# Substitutions in a minibinder against a bacterial CENP-V/GFA domain protein

The target is a bacterial CENP-V/GFA domain-containing protein, or possibly one domain of it, and the binder is a 67-residue helical minibinder.

Target sequence: MADTLKGACLCGGVNYEVADPEAMGYCHCTRCQRWTGSHLAGVVVAEENFTVTDGGDLIETYESEFAPRNFCRNCGSSIYDDLGGKYFVAAGLMKDLDMTPSFHLQVAYKAPWEEIGDSAPQFDENPPG

Starting binder sequence: SRDEKFGLSQEEFQELARLLMKGDREAAREILKNVKPEHKKKVKAVMFFYFMFYGEEALKILEELLS

A model of the two together, with the target as the first chain:
């Protein structure tokens, strides 16, 4: 279905659907790097458009100060960040995802071994507080 | 090319973010004027993630201007 993406964690226990994805992009912040081992590529979706279809009891939350991190407790797959009303859903778990990246956040903290190879808009840091 | 994809260039995205943080609705409206309907959702999503904990008022302005 063109407007609905399906995702699954590494062990296959958590399955979900993303309807009406809003944007795809990258967060290069050190928190995403520490959580996943690299930048996090993800899809922004309204919370009500993310549906766990199986294995919701396997999803565990690390309550980080910024964007609680939701992962499969069985295999460790990063599933999504909670942005407050929207989710940033890890792109790599949705094998049929065919969106063009639209942004790079936190580029000031990008790892020196990563190279940005597209022309999507880049933001160096958080907005001033 | 970047404008054709999103309706805004990188420079325009960065300026939009600055204007929304200042609350300069009129200048932000001028930048948003040429955003095509098919790009509105994407622009909102990018700005939502950029502002998520720091820019609640900026997001309210953006929602008004793109409604």
């Amino acid at each position: 279905m063109a407007d609905t993406l399906k995702g699954a964690c590494l062990c296959g226990g958590v399955n979900y659907e993303v309807a009406d994805p809003e944007a795809m992009g990258y967060c290069h912040c050190t928190r995403c790097q520490r959580w996943t081992g690299s930048h996090l590529a993800g899809v922004v979706v309204a919370e009500e458009n993310f549906t766990v279809t199986d294995g919701g009891d396997l999803i565990e939350t690390y309550e980080s100060e910024f964007a609680p991190r939701n992962f499969c407790r069985n295999c460790g797959s990063s599933i999504y960040d909670d942005l407050g009303g929207k989710y940033f859903v890890a792109a790599g778990l949705m094998k049929d995802l065919d969106m063009t990246p639209s942004f790079h956040l936190q580029v000031a903290y990008k790892a020196p071994w990563e190279e940005i190879g597209d022309s999507a808009p880049q933001f160096d840091e958080n907005p001033p507080g | 090319s970047r404008d054709e994809k999103f309706g805004l260039s990188q420079e325009e995205f960065q300026e939009l973010a600055r204007l929304l943080m200042k609350g300069d609705r009129e200048a932000a409206r001028e930048i948003l004027k040429n955003v095509k309907p098919e790009h509105k959702k994407k622009v909102k999503a990018v700005m939502f993630f950029y502002f998520m904990f720091y820019g609640e008022e900026a997001l309210k302005i953006l929602e008004e201007l793109l409604s």

The site on the target comprises a strand surface (Val44, Phe88, Phe103, Leu105), loops around Phe66 and Leu83, and the C-terminal tail from Pro121 to Gly129. The binder initially meets it with helices 1 and 3 and nearby loops. All structures and changes in binding described here come from computation, not measurement. Each round modifies the template, meaning the best design so far.

## Round 1: tyrosine 54 to lysine

Changing tyrosine 54 to lysine appears, in the prediction, to improve binding. In the loop after helix 3, the tyrosine rests against target Asn126 and Pro127, whereas the lysine only grazes Pro127. Helix 1 also loses contacts, so the contacts do not explain the gain. Lys54 enters the template.

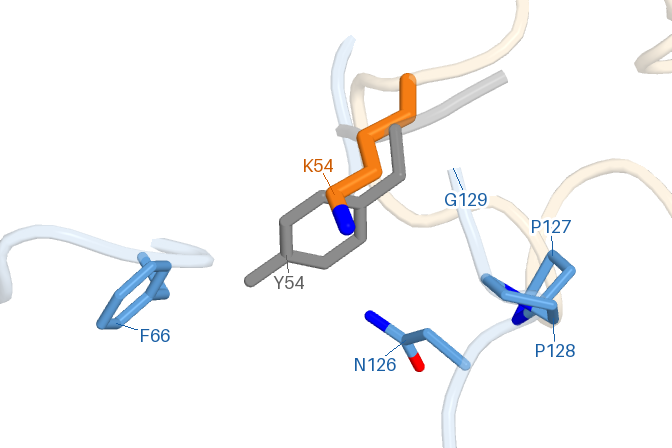
Tyrosine 54 to lysine near target Asn126 and Pro127, with the old side chain in gray, the new one in orange and target residues in blue. The close-ups each come from a single predicted structure, whose polar contacts are dashed; only those that persist from model to model count as bonds in the text.

## Round 2: phenylalanine 48 to tyrosine

Engineered into the template, phenylalanine 48 to tyrosine loosens predicted binding. The phenylalanine, on helix 3, lies against target Leu83 and Lys86. Tyrosine keeps Lys86 and hydrogen-bonds to the backbone of Gly84, but gives up Leu83. In this pose, the polar bond may not repay the lost hydrophobic contact. The template is unchanged.

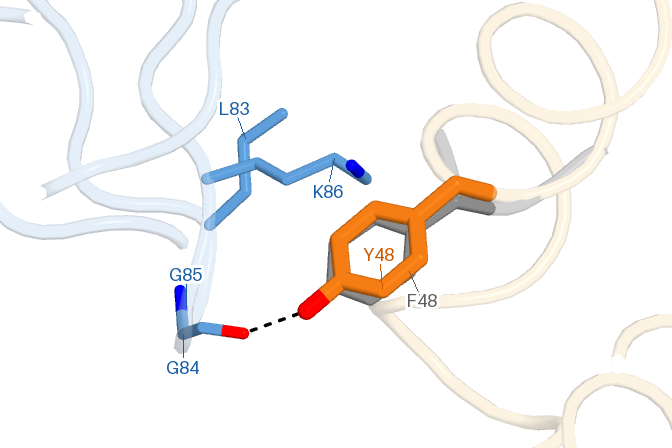
Phenylalanine 48 to tyrosine beside target Leu83, Gly84 and Lys86.

## Round 3: alanine 17 to lysine, phenylalanine 48 to tyrosine, phenylalanine 53 to serine

Consider alanine 17 to lysine, phenylalanine 48 to tyrosine and phenylalanine 53 to serine, which together improve predicted binding. The binder shifts on the target. On helix 1, where alanine has no steady contact, Lys17 lies along target Pro127 and hydrogen-bonds to the backbone of Pro127 and Gly129. Tyr48 now touches target Leu83, Gly84 and Lys86.

In the loop, Ser53 trades the ring's contacts with target Phe66, Ala67 and Leu83 for a main-chain hydrogen bond with Leu83. The smaller residue may let the loop settle closer, although this round cannot apportion credit. All three substitutions are carried forward.

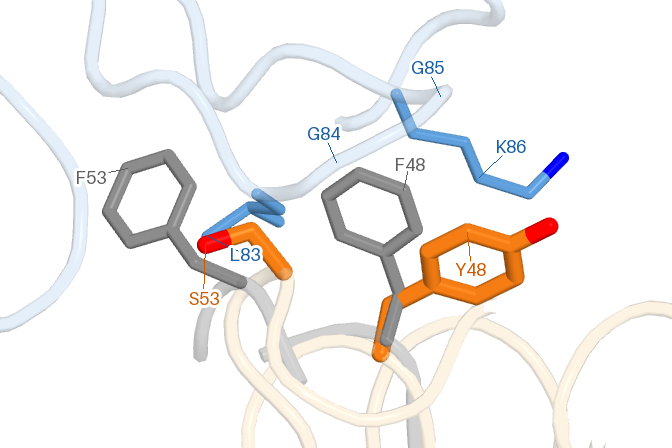
Phenylalanine 53 to serine and phenylalanine 48 to tyrosine near target Leu83 to Lys86, with the old binder laid onto the new pose.

## Round 4: lysine 17 to leucine, tyrosine 50 to arginine, glutamate 63 to lysine

Lysine 17 to leucine, tyrosine 50 to arginine and glutamate 63 to lysine leave the binder's predicted hold far looser than the template's. No reliable pose emerges. The set removes Lys17's hydrogen bonds to the target tail and the helix 3 ring lying on target Asn126 and Pro127. It also reverses the charge of Glu63, on helix 4, which forms a salt bridge with target Lys86. Any of these could contribute, and none is kept.

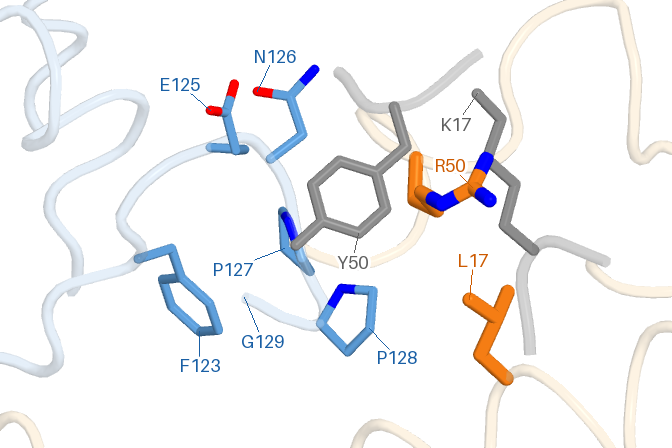
Tyrosine 50 to arginine and lysine 17 to leucine beside target Asn126, Pro127 and Gly129.

## Round 5: phenylalanine 6 to tyrosine, phenylalanine 13 to isoleucine, glutamate 63 to asparagine

In the model, phenylalanine 6 to tyrosine, phenylalanine 13 to isoleucine and glutamate 63 to asparagine appear to impair binding severely. The binder cannot be placed with confidence. In the template, binder Phe6 contacts target Phe103, Pro121 and Phe123, and binder Phe13 also meets Phe123. Adding a hydroxyl and removing a ring may disturb this nonpolar cluster, while asparagine lacks the charge to pair with target Lys86. The template stands.

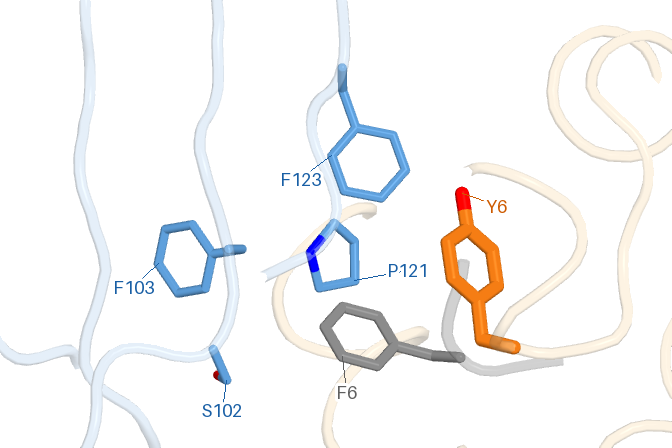
Phenylalanine 6 to tyrosine among target Phe103, Pro121 and Phe123.

## Round 6: lysine 42 to proline, valine 46 to isoleucine, lysine 54 to leucine

Introduced together, lysine 42 to proline, valine 46 to isoleucine and lysine 54 to leucine greatly loosen predicted binding. Ile46 adds target Phe103 to the valine's contacts with Leu105 and Phe123. However, Pro42 only brushes target Ala23 and Ser102, where lysine rests on Ser102, and Leu54 loses the lysine's contact with target Phe66. Proline lacks an amide hydrogen and may distort helix 3, but its effect is not isolated. The set is discarded.

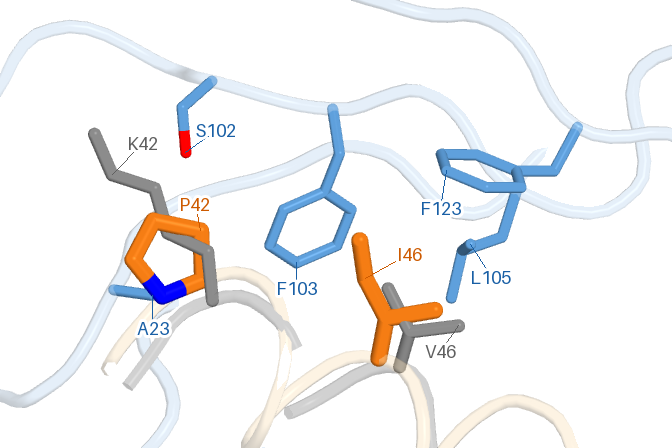
Valine 46 to isoleucine and lysine 42 to proline near target Ser102, Phe103, Leu105 and Phe123.

## Round 7: phenylalanine 6 to methionine

Consider phenylalanine 6 to methionine, which makes predicted binding much worse. In the N-terminal loop, methionine retains target Pro121 but loses Phe103 and Phe123. Neighboring binder Lys5 also loses its hydrogen bond to the backbone of target Gln122. A flat, rigid ring may brace this loop better than a flexible chain. Phe6 stays.

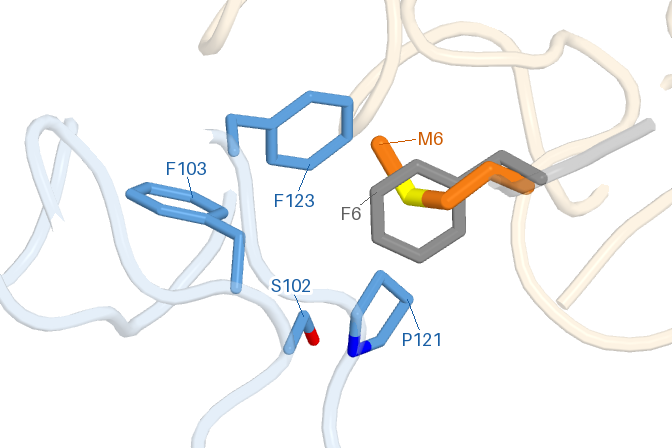
Phenylalanine 6 to methionine near target Phe103, Pro121 and Phe123.

## Round 8: lysine 5 to asparagine, phenylalanine 49 to leucine, glutamate 63 to lysine

Lysine 5 to asparagine, phenylalanine 49 to leucine and glutamate 63 to lysine leave the computed hold on the target much weaker. The model finds no dependable placement. Asparagine may be too short to follow Lys5 along target Pro121 to Phe123, and leucine may underfill the space Phe49 occupies among target Leu83, Phe88 and Leu105. Lys63 again puts a positive charge in place of target Lys86's partner. The causes cannot be separated, and the template is retained.

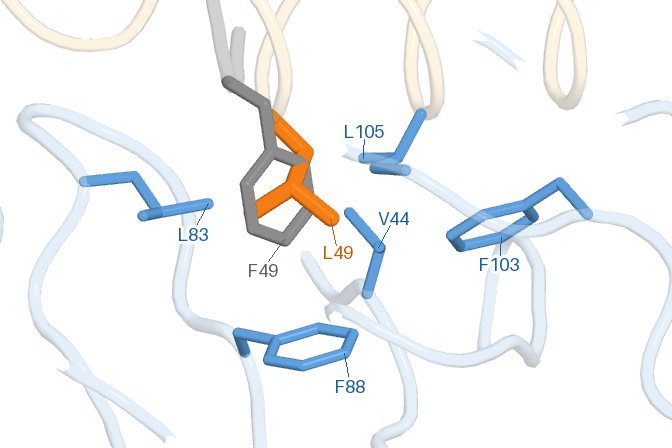
Phenylalanine 49 to leucine among target Leu83, Phe88 and Leu105.

## Round 9: lysine 17 to arginine

Lysine 17 to arginine appears to impair modelled binding. Arginine still touches target Pro127, but the hydrogen bonds to the backbone of Pro127 and Gly129 disappear. Because the charge is conserved, the size and geometry of lysine's amino group probably matter. Lys17 stays.

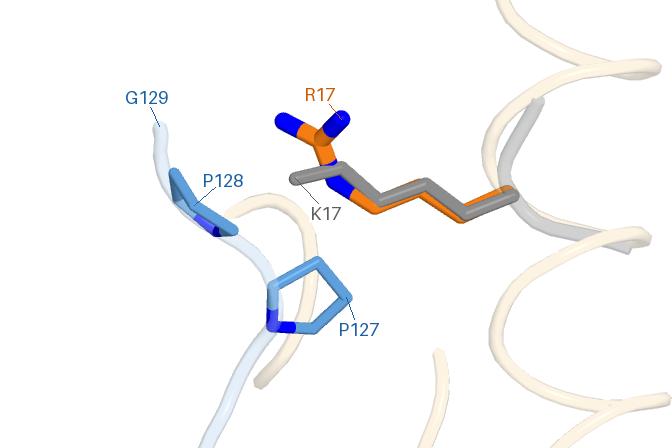
Lysine 17 to arginine beside target Pro127, Pro128 and Gly129.

## Round 10: lysine 42 to arginine, leucine 59 to isoleucine, glutamate 63 to glutamine

Built into the template, lysine 42 to arginine, leucine 59 to isoleucine and glutamate 63 to glutamine sharply loosen predicted binding. The pose becomes uncertain. In the template, Lys42 contacts target Ser102, and Leu59, on helix 4, only skims target Gly84. Glutamine keeps the shape of Glu63 but cannot form its salt bridge with target Lys86, a plausible but unisolated cause. None is carried forward.

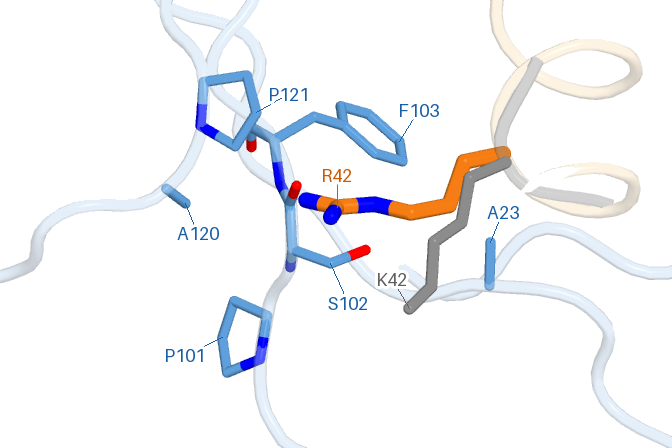
Lysine 42 to arginine near target Ser102 and Phe103, with the variant laid onto the earlier design's pose.

## Round 11: phenylalanine 49 to tyrosine

Consider phenylalanine 49 to tyrosine, which drastically worsens predicted binding. A single added hydroxyl leaves the complex without a trustworthy pose. Phe49, on helix 3, sits among target Leu83, Phe88 and Leu105, and this hydrophobic pocket probably cannot accommodate a longer ring with a polar tip. The substitution is dropped.

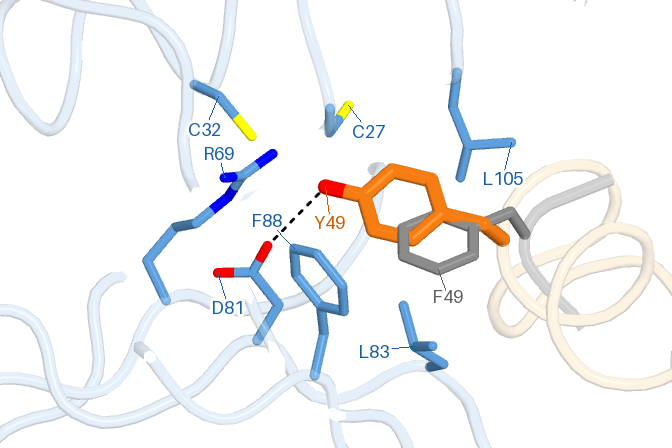
Phenylalanine 49 to tyrosine among target Cys27, Leu83, Phe88 and Leu105.

## Round 12: phenylalanine 13 to tryptophan

Phenylalanine 13 to tryptophan leaves the predicted hold about as it was. Both rings contact target Phe123 from helix 1, so there seems to be room for extra bulk but no reward for it. Binder Lys17 loses its contact and hydrogen bond with target Pro127 at no evident net cost. The template keeps Phe13.

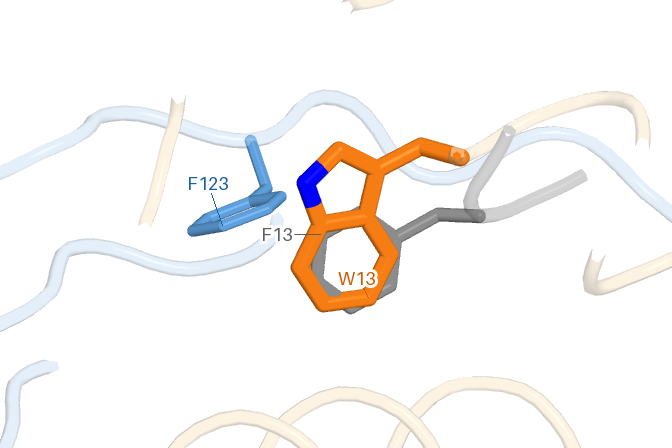
Phenylalanine 13 to tryptophan beside target Phe123.

## Round 13: lysine 17 to methionine

Lysine 17 to methionine appears, by computation, to impair binding. Methionine preserves the contact with target Pro127 but cannot donate hydrogen bonds to the tail's backbone. As with arginine, the result suggests that lying against the proline is only part of lysine's contribution. The template is unchanged.

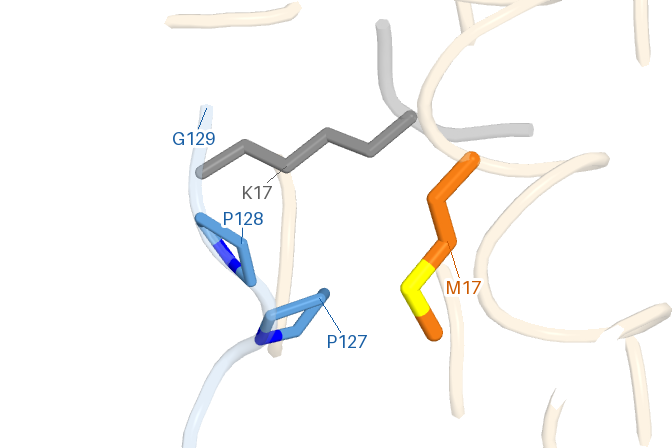
Lysine 17 to methionine beside target Pro127, Pro128 and Gly129.

## Round 14: methionine 52 to isoleucine

Placed in the template, methionine 52 to isoleucine loosens predicted binding. Methionine touches target Phe66, and isoleucine adds Ala67 and Leu83. Elsewhere, binder Phe6 loses target Phe103, while binder Gln14 and Lys17 lose interactions with target Pro127. The branched residue may alter how this loop seats the binder, though the contacts give no clear explanation. Met52 stays.

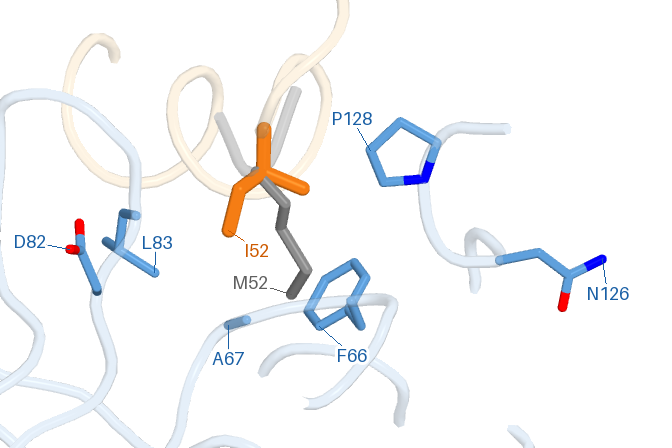
Methionine 52 to isoleucine near target Phe66, Ala67 and Leu83.

## Round 15: tyrosine 48 to phenylalanine

Consider tyrosine 48 to phenylalanine, a reversion that makes predicted binding far worse. The ring keeps target Leu83 and Lys86 but exchanges Gly84 for Gly85. The pose shifts, and binder Lys5, Phe6 and Gln14 each lose a contact. Tyrosine is thus disfavored in round 2 yet favored alongside Lys17 and Ser53, which suggests that its value depends on the pose those neighbors allow. Tyr48 is retained.

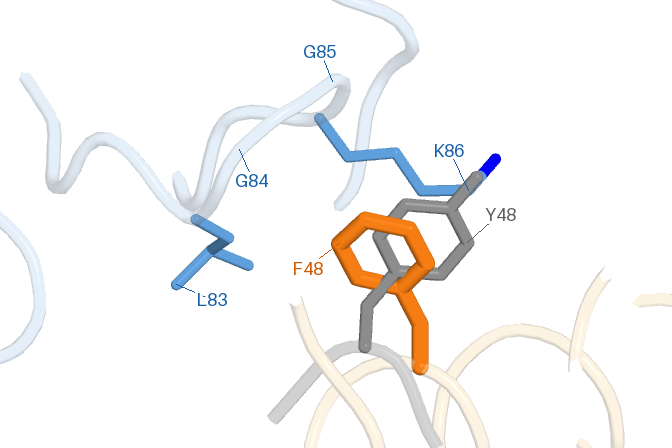
Tyrosine 48 to phenylalanine beside target Leu83, Gly84, Gly85 and Lys86.

## Round 16: alanine 45 to glutamate

Alanine 45 to glutamate leaves the modelled hold far looser than the template's. No credible arrangement of the complex remains. The alanine, on helix 3, fits against target Val44 and Phe103. Glutamate probably crowds this nonpolar spot and brings a negative charge near target Glu22. Ala45 stays.

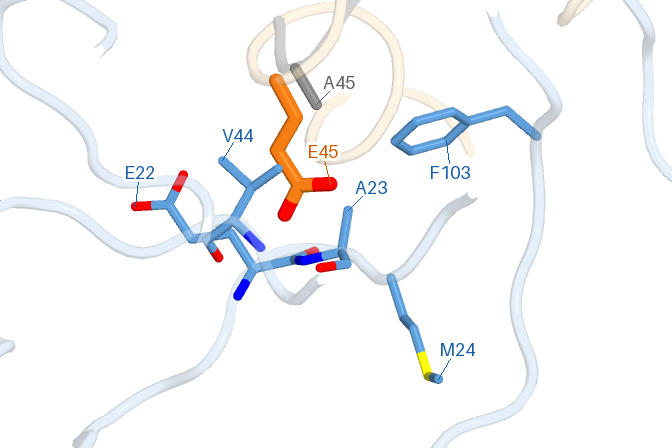
Alanine 45 to glutamate near target Glu22, Val44 and Phe103, with the variant laid onto the earlier design's pose.

## Round 17: phenylalanine 49 to methionine

Phenylalanine 49 to methionine appears to improve predicted binding. Methionine keeps the contacts with target Leu83, Phe88 and Leu105 and the main-chain hydrogen bond to Asn126, and also reaches Cys27. An unbranched, flexible, nonpolar chain may follow this pocket better than either ring.

Binder Gln10 gains a hydrogen bond to the backbone of target Asp124. Binder Phe6 loses target Phe103 and Phe123, so those losses alone are unlikely to explain round 7. Met49 enters the template.

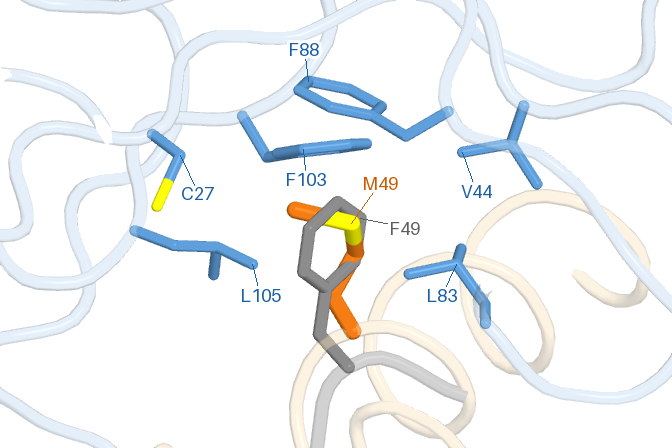
Phenylalanine 49 to methionine among target Cys27, Leu83, Phe88 and Leu105.

## The resulting design

The round 17 variant is the best overall. It carries Lys17, Tyr48, Met49, Ser53 and Lys54, has a confidently modelled interface, and is predicted to bind far better than the starting design.

Final binder sequence: SRDEKFGLSQEEFQELKRLLMKGDREAAREILKNVKPEHKKKVKAVMYMYFMSKGEEALKILEELLS

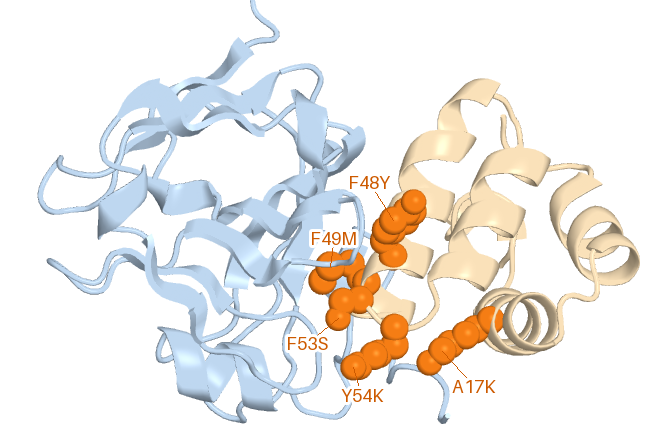
The whole final complex, with the target in pale blue, the binder in pale orange and side chains that differ from the start as orange spheres.

## What the target wants from a binder

The predictions favor a nonpolar center on binder helix 3. Position 49 does best as methionine in the pocket formed by target Cys27, Leu83, Phe88 and Leu105, with small Ala45 against target Val44. Tyrosine at 49 and glutamate at 45 are strongly disfavored. Beside the target's Leu83 loop, tyrosine is preferred at binder position 48 once Lys17 and Ser53 are present. The loop that follows favors methionine over isoleucine at 52 and lysine over tyrosine at 54.

Along the target's tail, the predictions favor a ring at binder position 6, where phenylalanine far outperforms methionine, and accept phenylalanine or tryptophan at 13. At 17 they prefer lysine, which hydrogen-bonds to the tail's backbone, over arginine or methionine.

Binder Glu63 also seems worth keeping opposite target Lys86: every variant that replaces it loses a reliable pose, although each carries other substitutions too. Throughout, neither chemical similarity nor added contacts guarantees a better prediction, so each side chain is best judged within the whole pose.